# Nanobody variants against a GIY-YIG protein

The target was a small GIY-YIG domain-containing protein from Eubacteriales bacteria, possibly one domain of a longer chain. Its binding site was a mostly helical surface where aromatic side chains lay among lysines and acidic residues.

Target sequence: MCYTYIIRCKNNTLYTGYTTDIIRRMEEHKKGINSKYTRAKGFDKLEVFFESDSKSQAMKLEYYIKKLSKSKKIWIINNPEFFIDEVKDKFQISIGKINKS

Starting nanobody sequence: EVQLVESGGGVVQPGGSLRLSCAASGFTFSDYNMYWYRQAAGIERELIAAIMKGGRAGYVDSVKGRFTISRDNSENTMYLQMNSLRAEDTGLYYCAREDPLPLPGSLYELYLSWGQGTLVTVSS

Modelled complex:
């Protein structure tokens, strides 16, 4: 599985990224490793992430979300099911969930 | 030509209600997702509610439970029912239609068709 995610930084800005391992990537952001952005701005939390079954779809979604306004990114965080339906003609994605069981 | 005309704005006390309408013409209304934005003075426009062509609605947290978006495809009209209004809801309210998605790298909001707006003032 490939993932596209939005995180919140301590300065209240939003950062969009791509990964194949969401747990490892969030630990890297927490430690300020392998991201100049979160090293500089501080990691606060993972807001939302989406699953894709291809690297190409996940990277294209990352690029798409990066170009959106902050208002639209906040909208996606608050309405992820709406967003999935809104873009279904372009992207075949689902809401990511961290399984704790 | 795409036309979107908002109405129903006005002056209301905190806790009051207003119902906004967006009359659409010049396109097949039922084929498009529709959006409500608002703009307070000195702030960029904020997406607050949206309704899919299939009827799925979404809201930002600040209006959830207070605002209800709906559409009537037979009347080519979208509505925003606003209850429990607060001073921070004051602003110019716009309806918008989704244009076809732009090429990658384009700003999404540059590709919306807009109405002229209707003013909502919430003051005691």
């Amino acid at each position: 599985m490939c993932y596209t995610y939005i995180i919140r930084c301590k300065n209240n800005t939003l950062y969009t990224g791509y990964t194949t391992d969401i747990i490892r990537r969030m630990e890297e952001h927490k430690k300020g490793i392998n991201s100049k952005y979160t090293r500089a701005k501080g990691f606060d939390k993972l807001e939302v992430f989406f699953e894709s079954d291809s690297k190409s779809q996940a990277m294209k979604l990352e690029y798409y979300i990066k170009k959106l306004s902050k208002s639209k990114k906040i909208w996606i965080i608050n309405n992820p099911e709406f967003f999935i339906d809104e873009v279904k003609d372009k992207f075949q994605i689902s809401i990511g969930k961290i399984n704790k069981s | 030509e795409v036309q979107l005309v908002e109405s129903g704005g006005g002056v209301v006390q905190p806790g009051g209600s207003l119902r906004l309408s967006c009359a659409a013409s010049g396109f097949t209304f039922s084929d498009y997702n529709m959006y409500w934005y608002r703009q307070a003075a000195g702030i960029e426009r904020e997406l607050i509610a949206a309704i899919m062509k299939g009827g799925r609605a979404g809201y930002v947290d600040s209006v959830k439970g207070r605002f209800t978006i709906s559409r009537d495809n037979s009347e080519n009209t979208m509505y925003l029912q606003m209850n429990s209004l607060r001073a921070e809801d004051t602003g110019l309210y716009y309806c918008a239609r989704e244009d076809p998605l732009p090429l990658p790298g384009s700003l999404y909001e540059l590709y919306l068709s807009w109405g002229q707006g209707t003013l909502v003032t919430v003051s005691s």

Every structure here was predicted, and every verdict on binding was inferred from those structures without any measurement. Each round changed the running best, initially the starting nanobody, and was compared with it. Replacements were all in the nanobody, whose binding loops are CDR1, CDR2 and CDR3. Numbering is sequential along each chain.

## Round 1: Gly58→Tyr

Gly58 in CDR2 grazed the target's Trp75, Asn79 and Phe82. With tyrosine there, the design came out behind in the prediction. It had no reliable binding position, perhaps because the ring needed more room than this spot offered.

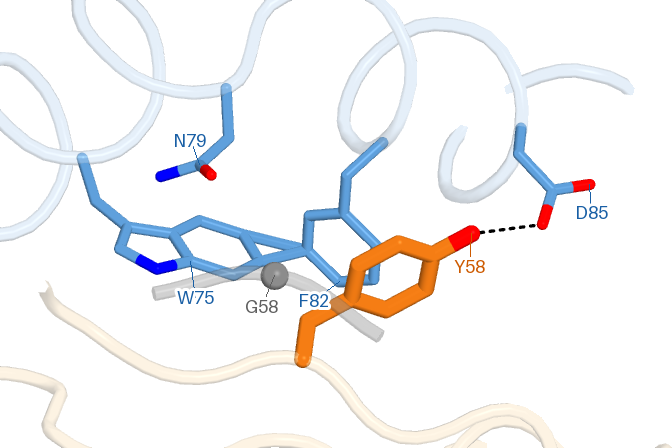
Gly58→Tyr beside target Trp75, Asn79, Phe82 and Asp85, with the old residue gray, the new orange and the target's blue. The close-ups each come from a single predicted structure, whose polar contacts are dashed; the text goes by what most predictions agree on, which may be fewer bonds.

## Round 2: Tyr35→Arg and Ser106→Gln

Tyr35 in CDR1 hydrogen-bonded to target Glu86, while Ser106 in CDR3 had no lasting partner. The variant was less likely to bind, by the model, and its placement was uncertain. Arginine can pair with glutamate, but that possibility did not carry this combination.

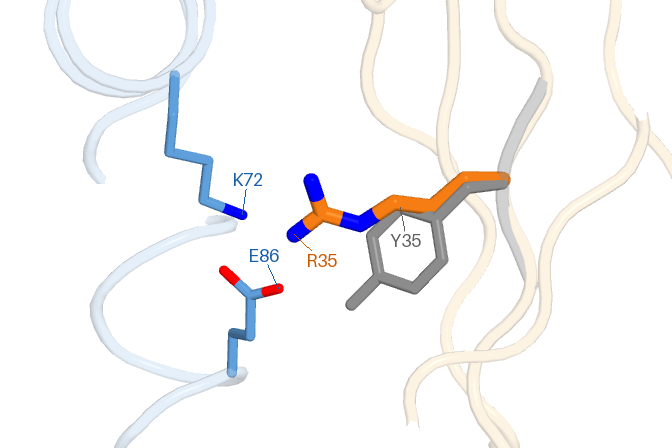
Tyr35→Arg, overlaid on the earlier pose, near target Lys72 and Glu86.

## Round 3: Arg56→Gln and Glu109→Ala

Arg56 in CDR2 lay against target Phe82 and formed a salt bridge with target Asp85. Glu109 in CDR3 hydrogen-bonded to target Ser69. The prediction put this pair behind. No clear pose emerged, plausibly because two polar attachments were disturbed at once.

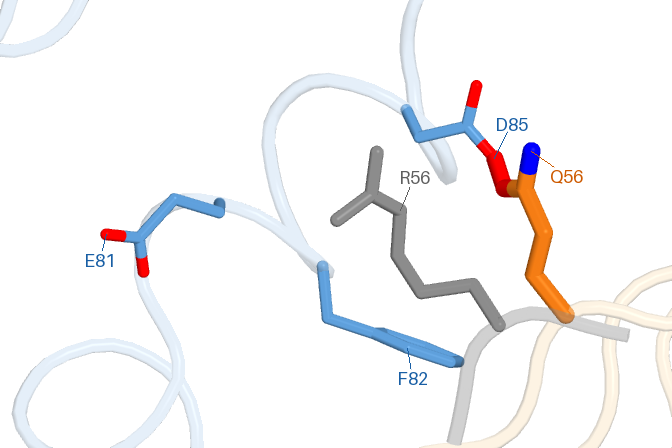
Arg56→Gln with target Glu81, Phe82 and Asp85.

## Round 4: Met52→Leu

Met52 in CDR2 rested on the target's Phe82, Asp85 and Glu86. Leucine made the design more likely to bind, by the model, and it became the running best.

Leu52 kept the same partners. Nearby, the nanobody's Asn33 gained a hydrogen bond to the backbone of target Glu86, its Tyr35 settled against that glutamate, and its Lys53 paired with target Asp89, although its Tyr59 lost a backbone hydrogen bond to target Asn79. The shorter, branched side chain may have let its neighbors sit closer.

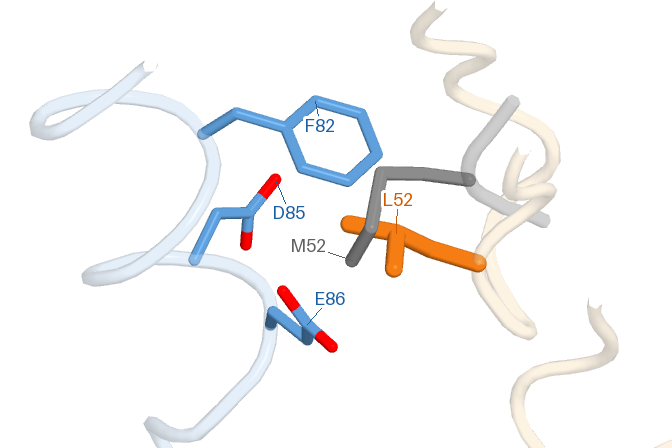
Met52→Leu against target Phe82, Asp85 and Glu86.

## Round 5: Ala57→Ile and Ser106→Gly

Ala57 in CDR2 brushed target Phe82, and Ser106 now brushed target Lys67. This variant came out ahead in the prediction, so both replacements were carried forward.

The new residues made only faint contact, Ile57 with target Phe82 and Gly106 with target Lys60, but the pose shifted. In CDR3, Glu98 gained a salt bridge to target Lys72, Pro100 met target Lys90, and Leu103 met target Tyr63. The nanobody's Asn33 lost its hydrogen bond, and its Tyr108 left target Leu68. Glycine's backbone freedom may have helped the loop settle, though neither replacement was tested alone.

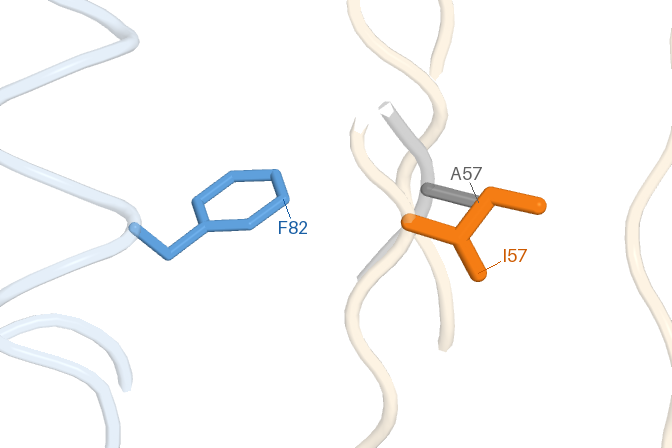
Ala57→Ile beside target Phe82.

## Round 6: Arg56→Tyr and Gly58→Tyr

Arg56 lay on target Phe82 and paired with target Asp85, while Gly58 skimmed target Trp75 and Phe82. Two tyrosines left the design far behind in the prediction, without a dependable pose. Losing the charge, crowding position 58 again, or both could have been responsible.

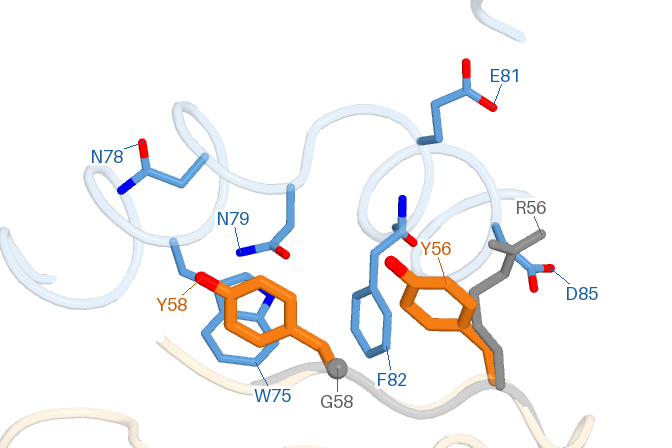
Arg56→Tyr and Gly58→Tyr, overlaid on the earlier pose, around target Trp75, Phe82 and Asp85.

## Round 7: Glu98→Arg and Tyr108→Phe

Glu98 paired with target Lys72 but also sat near the like-charged target Glu86. Tyr108 in CDR3 leaned on target Tyr64 and Lys90. By the model, the variant was much less likely to bind. It could not be placed reliably, and reversing a charge seemed a likelier cause than removing a hydroxyl.

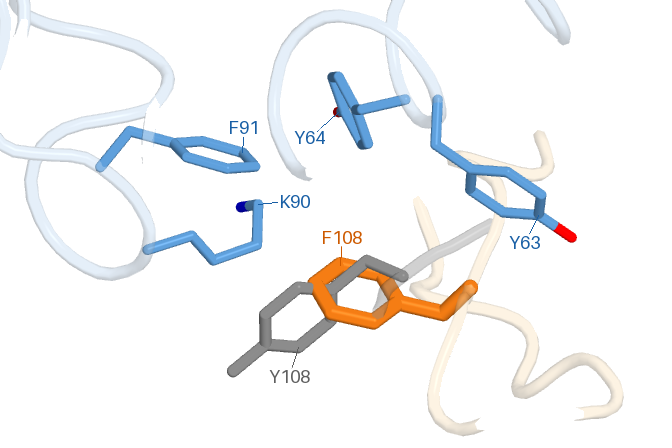
Tyr108→Phe, overlaid on the earlier pose, among target Tyr63, Tyr64, Lys90 and Phe91.

## Round 8: Gly106→Glu

Gly106 only just reached target Lys60. Glutamate there fell far behind in the prediction.

Glu106 grazed target Lys67, and the CDR3 contacts gained in round 5 disappeared, with the nanobody's Glu98 switching from target Lys72 to Lys90. This lone replacement suggested that position 106 mattered through the loop's shape, despite making little contact itself.

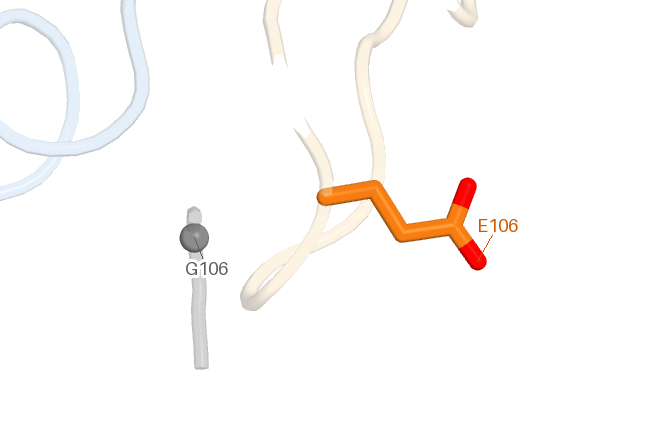
Gly106→Glu, with the old nanobody overlaid on the new pose and no target residue near enough to draw.

## Round 9: Ala50→Tyr and Leu110→Gly

Ala50 in CDR2 nestled against target Trp75 and Phe82, and Leu110 in CDR3 covered target Tyr64 and Leu68. The model rated this design far less likely to bind and found no convincing pose. Tyrosine may have overfilled one hydrophobic contact while glycine emptied another.

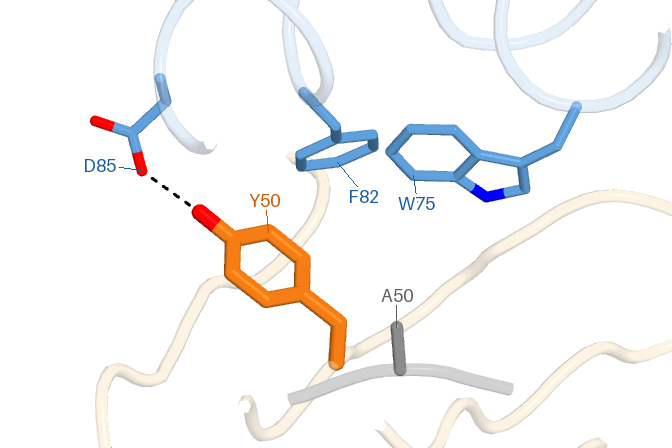
Ala50→Tyr next to target Trp75, Phe82 and Asp85.

## Round 10: Glu98→Arg and Leu110→Asn

Glu98 held target Lys72, while Leu110 lay across target Tyr64 and Leu68. Together the replacements came out far behind in the prediction, with the complex unresolved. Besides the charge reversal, polar asparagine was probably a poor match for an aromatic ring and a leucine.

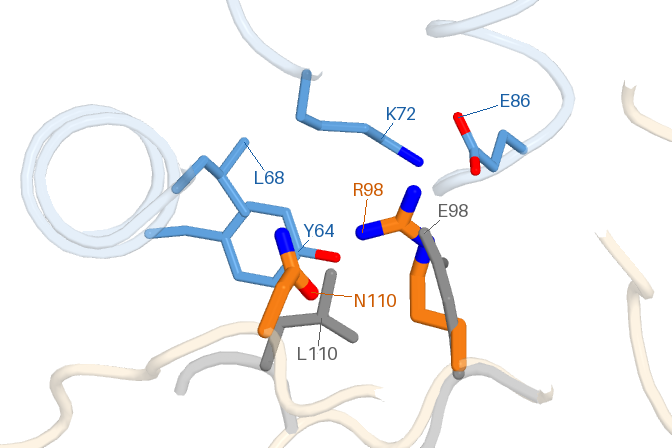
Glu98→Arg and Leu110→Asn, overlaid on the earlier pose, with target Tyr64, Leu68, Lys72 and Glu86.

## Round 11: Leu52→Lys, Tyr59→Asn and Leu103→Asp

Leu52 contacted target Phe82, Asp85 and Glu86, Tyr59 in CDR2 lightly touched target Trp75 and Asn79, and Leu103 rested on target Tyr63. Binding became much less likely, by the model. No pose was trustworthy, possibly because two packing leucines had become charged residues, which are costly to bury.

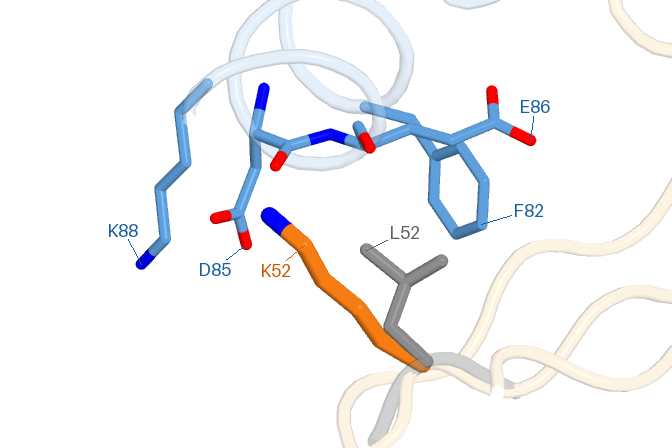
Leu52→Lys, overlaid on the earlier pose, near target Phe82, Asp85, Glu86 and Lys88.

## Round 12: Glu98→Gln and Gly106→Trp

Glu98 bridged to target Lys72, and Gly106 skimmed target Lys60. The prediction placed the variant far behind.

In a shifted pose, Gln98 only brushed target Glu86, and Trp106 found no steady partner. The nanobody's Pro100 and Leu103 lost their packing, and its framework Leu47 lost a backbone hydrogen bond to target Ser71. Either the missing charge or the added bulk could have unseated CDR3.

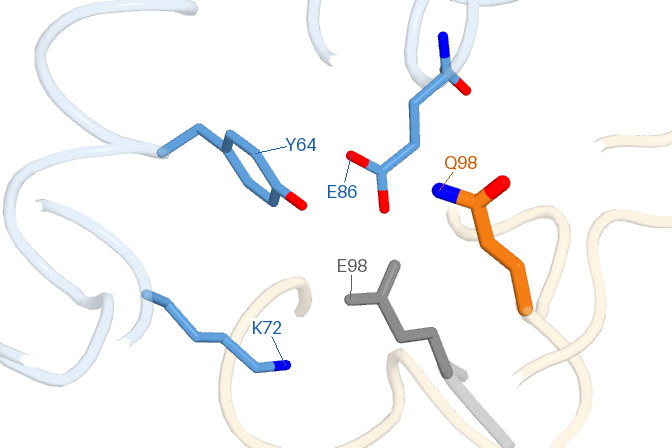
Glu98→Gln with target Tyr64, Lys72 and Glu86.

## Round 13: Tyr35→Trp, Gly58→Ala and Tyr108→Leu

Tyr35 touched and hydrogen-bonded to target Glu86, Gly58 grazed target Trp75 and Phe82, and Tyr108 met target Tyr64 and Lys90. The variant came out about level in the prediction, so the running best stayed.

Trp35 lay against target Phe82 and Glu86 without the hydrogen bond, Ala58 pressed on target Trp75 and Phe82, and Leu108 added target Phe91. The nanobody's Glu109 lost a hydrogen bond to target Tyr63. Extra packing may have balanced the lost bonds.

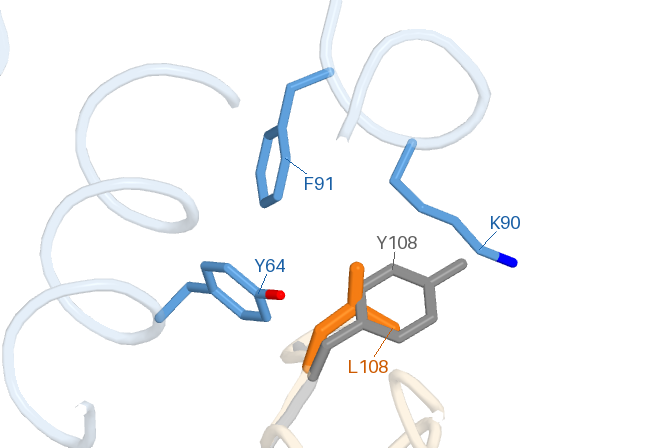
Tyr108→Leu among target Tyr64, Lys90 and Phe91.

## Round 14: Leu103→Phe and Leu107→Ile

Both CDR3 leucines touched target Tyr63, and Leu107 also reached target Lys60. The resulting design was far less likely to bind, by the model.

Phe103 moved onto target Lys60, while Ile107 lost steady contact. The nanobody's Glu98 again traded target Lys72 for Lys90, its Ala50 left target Trp75, and its Leu47 lost the backbone bond. Both replacements were hydrophobic, so side-chain shape apparently mattered here.

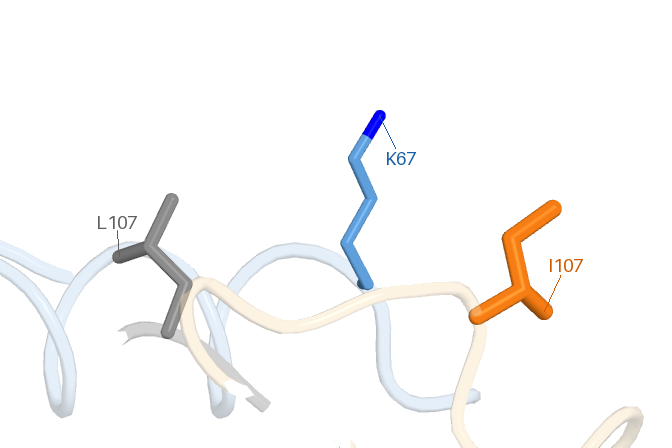
Leu107→Ile near target Lys67, with the old nanobody overlaid on the new pose.

## Round 15: Leu52→Arg and Glu98→Gln

Leu52 sat on target Phe82, Asp85 and Glu86, and Glu98 paired with target Lys72. This combination finished far behind in the prediction and lacked a settled pose. Any attraction between arginine and the target's acids seemingly failed to offset its bulk or the lost salt bridge.

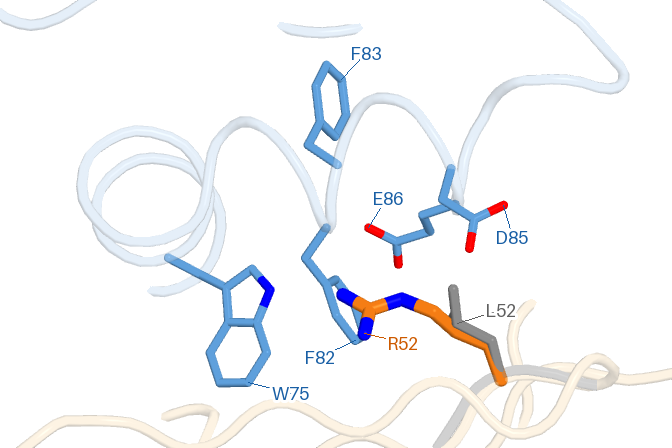
Leu52→Arg, overlaid on the earlier pose, near target Phe82, Asp85 and Glu86.

## Round 16: Leu52→Asn, Ile57→Glu and Tyr108→Phe

Leu52 covered target Phe82, Asp85 and Glu86, Ile57 grazed target Phe82, and Tyr108 lay against target Tyr64 and Lys90. The model judged the variant more likely to bind, and all three replacements entered the running best.

Asn52 stayed on target Phe82 and hydrogen-bonded to target Asp85, Phe108 added target Phe91, and Glu57 remained peripheral. The nanobody's Tyr59 regained its bond to target Asn79, while its Lys53 and Arg56 lost their salt bridges to target Asp89 and Asp85, respectively. An amide beside an acid and a nonpolar ring among aromatics were both plausible gains, but their contributions could not be separated.

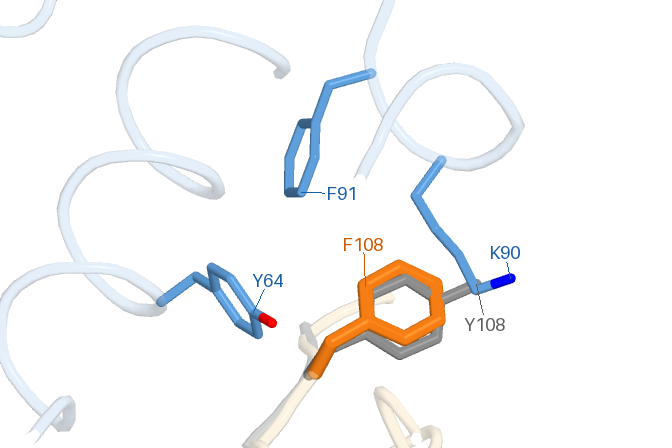
Tyr108→Phe with target Tyr64, Lys90 and Phe91.

## Round 17: Glu98→Arg

Glu98 still paired with target Lys72, close to target Glu86. Arginine alone sent the design far behind in the prediction, leaving no credible pose. This isolated the reversal tried in rounds 7 and 10, and implied that complementing the lysine mattered more than relieving repulsion from the glutamate.

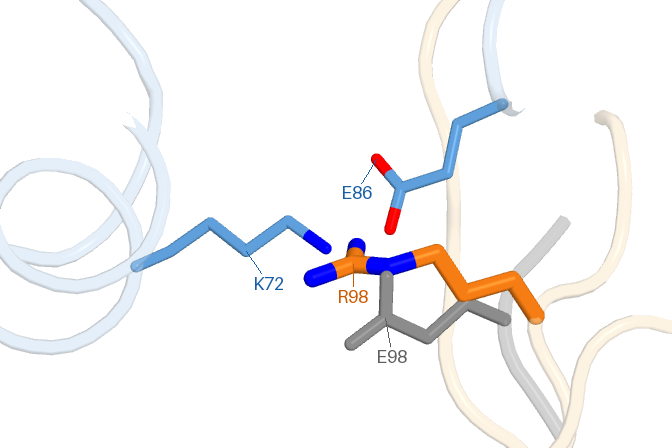
Glu98→Arg, overlaid on the earlier pose, beside target Lys72 and Glu86.

## Round 18: Tyr35→Ile and Gly106→Trp

Tyr35 held target Glu86 through packing and a hydrogen bond, and Gly106 brushed target Lys60. By the model, the pair made binding much less likely.

Neither new residue kept a steady contact. The pose shifted, bringing framework Asp61 onto target Asn78 but breaking the nanobody's Glu98 salt bridge and Leu107 packing. Tryptophan may have distorted CDR3, although losing the tyrosine could also have contributed.

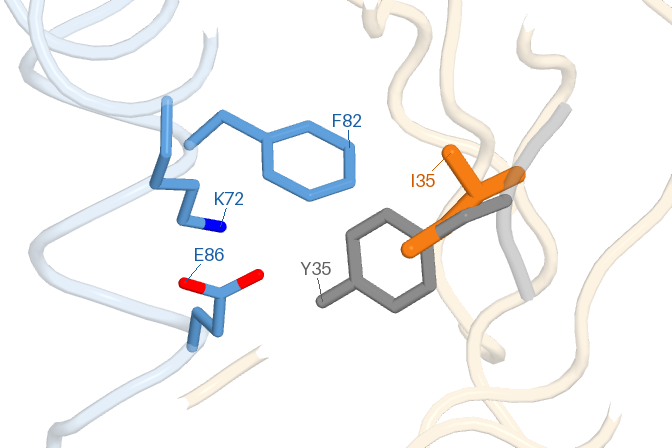
Tyr35→Ile with target Lys72, Phe82 and Glu86.

## Round 19: Asn52→Ser, Gly106→Asp and Leu107→Val

Asn52 engaged target Phe82 and Asp85, Gly106 skimmed target Lys60, and Leu107 rested on target Lys60 and Tyr63. The variant came out far behind in the prediction.

Ser52 kept the bond to target Asp85 but left target Phe82, Asp106 had no stable partner, and Val107 merely grazed target Lys67. As the pose moved, the nanobody's Glu98 lost target Lys72, its Phe108 lost target Lys90, and its Leu47 lost target Ser71. A disturbed CDR3 was again a plausible cause.

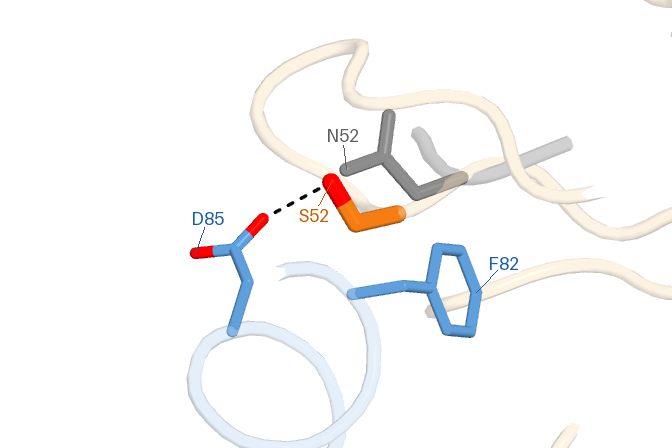
Asn52→Ser beside target Phe82 and Asp85.

## The overall best

The round 16 design was the best of the series and far more likely to bind than the start, by the model. It differed by Met52→Asn, Ala57→Glu, Ser106→Gly and Tyr108→Phe.

Final nanobody sequence: EVQLVESGGGVVQPGGSLRLSCAASGFTFSDYNMYWYRQAAGIERELIAAINKGGREGYVDSVKGRFTISRDNSENTMYLQMNSLRAEDTGLYYCAREDPLPLPGGLFELYLSWGQGTLVTVSS

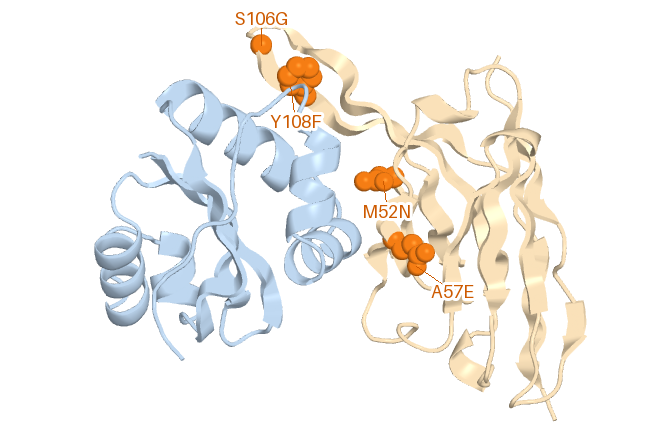
The final complex, with the target pale blue, the nanobody pale orange and the side chains that differ from the start as orange spheres.

## What this target wants from a binder

Around target Trp75 and Phe82, the predictions favored close packing by the nanobody's Leu47 and Ala50, with a small residue at 58. Leucine or asparagine suited position 52, where target Phe82 met target Asp85. Polar contacts surrounded this patch: the nanobody's Tyr35 bonded to target Glu86, its Tyr59 to target Asn79, and its Arg56 ended up paired with target Glu81.

In CDR3, the predictions favored glutamate at 98 facing target Lys72, glycine at 106, and leucines at 103, 107 and 110 over the target's Tyr63, Tyr64 and Leu68. Position 108 appeared more tolerant, with either phenylalanine or leucine reaching target Phe91.

The clearest things to avoid, each predicted to be very costly alone, were arginine at 98 and glutamate at 106. Combined replacements also argued, less directly, against tyrosine at 50 or 58, positive charge at 52, tryptophan or aspartate at 106, and changes to those three CDR3 leucines.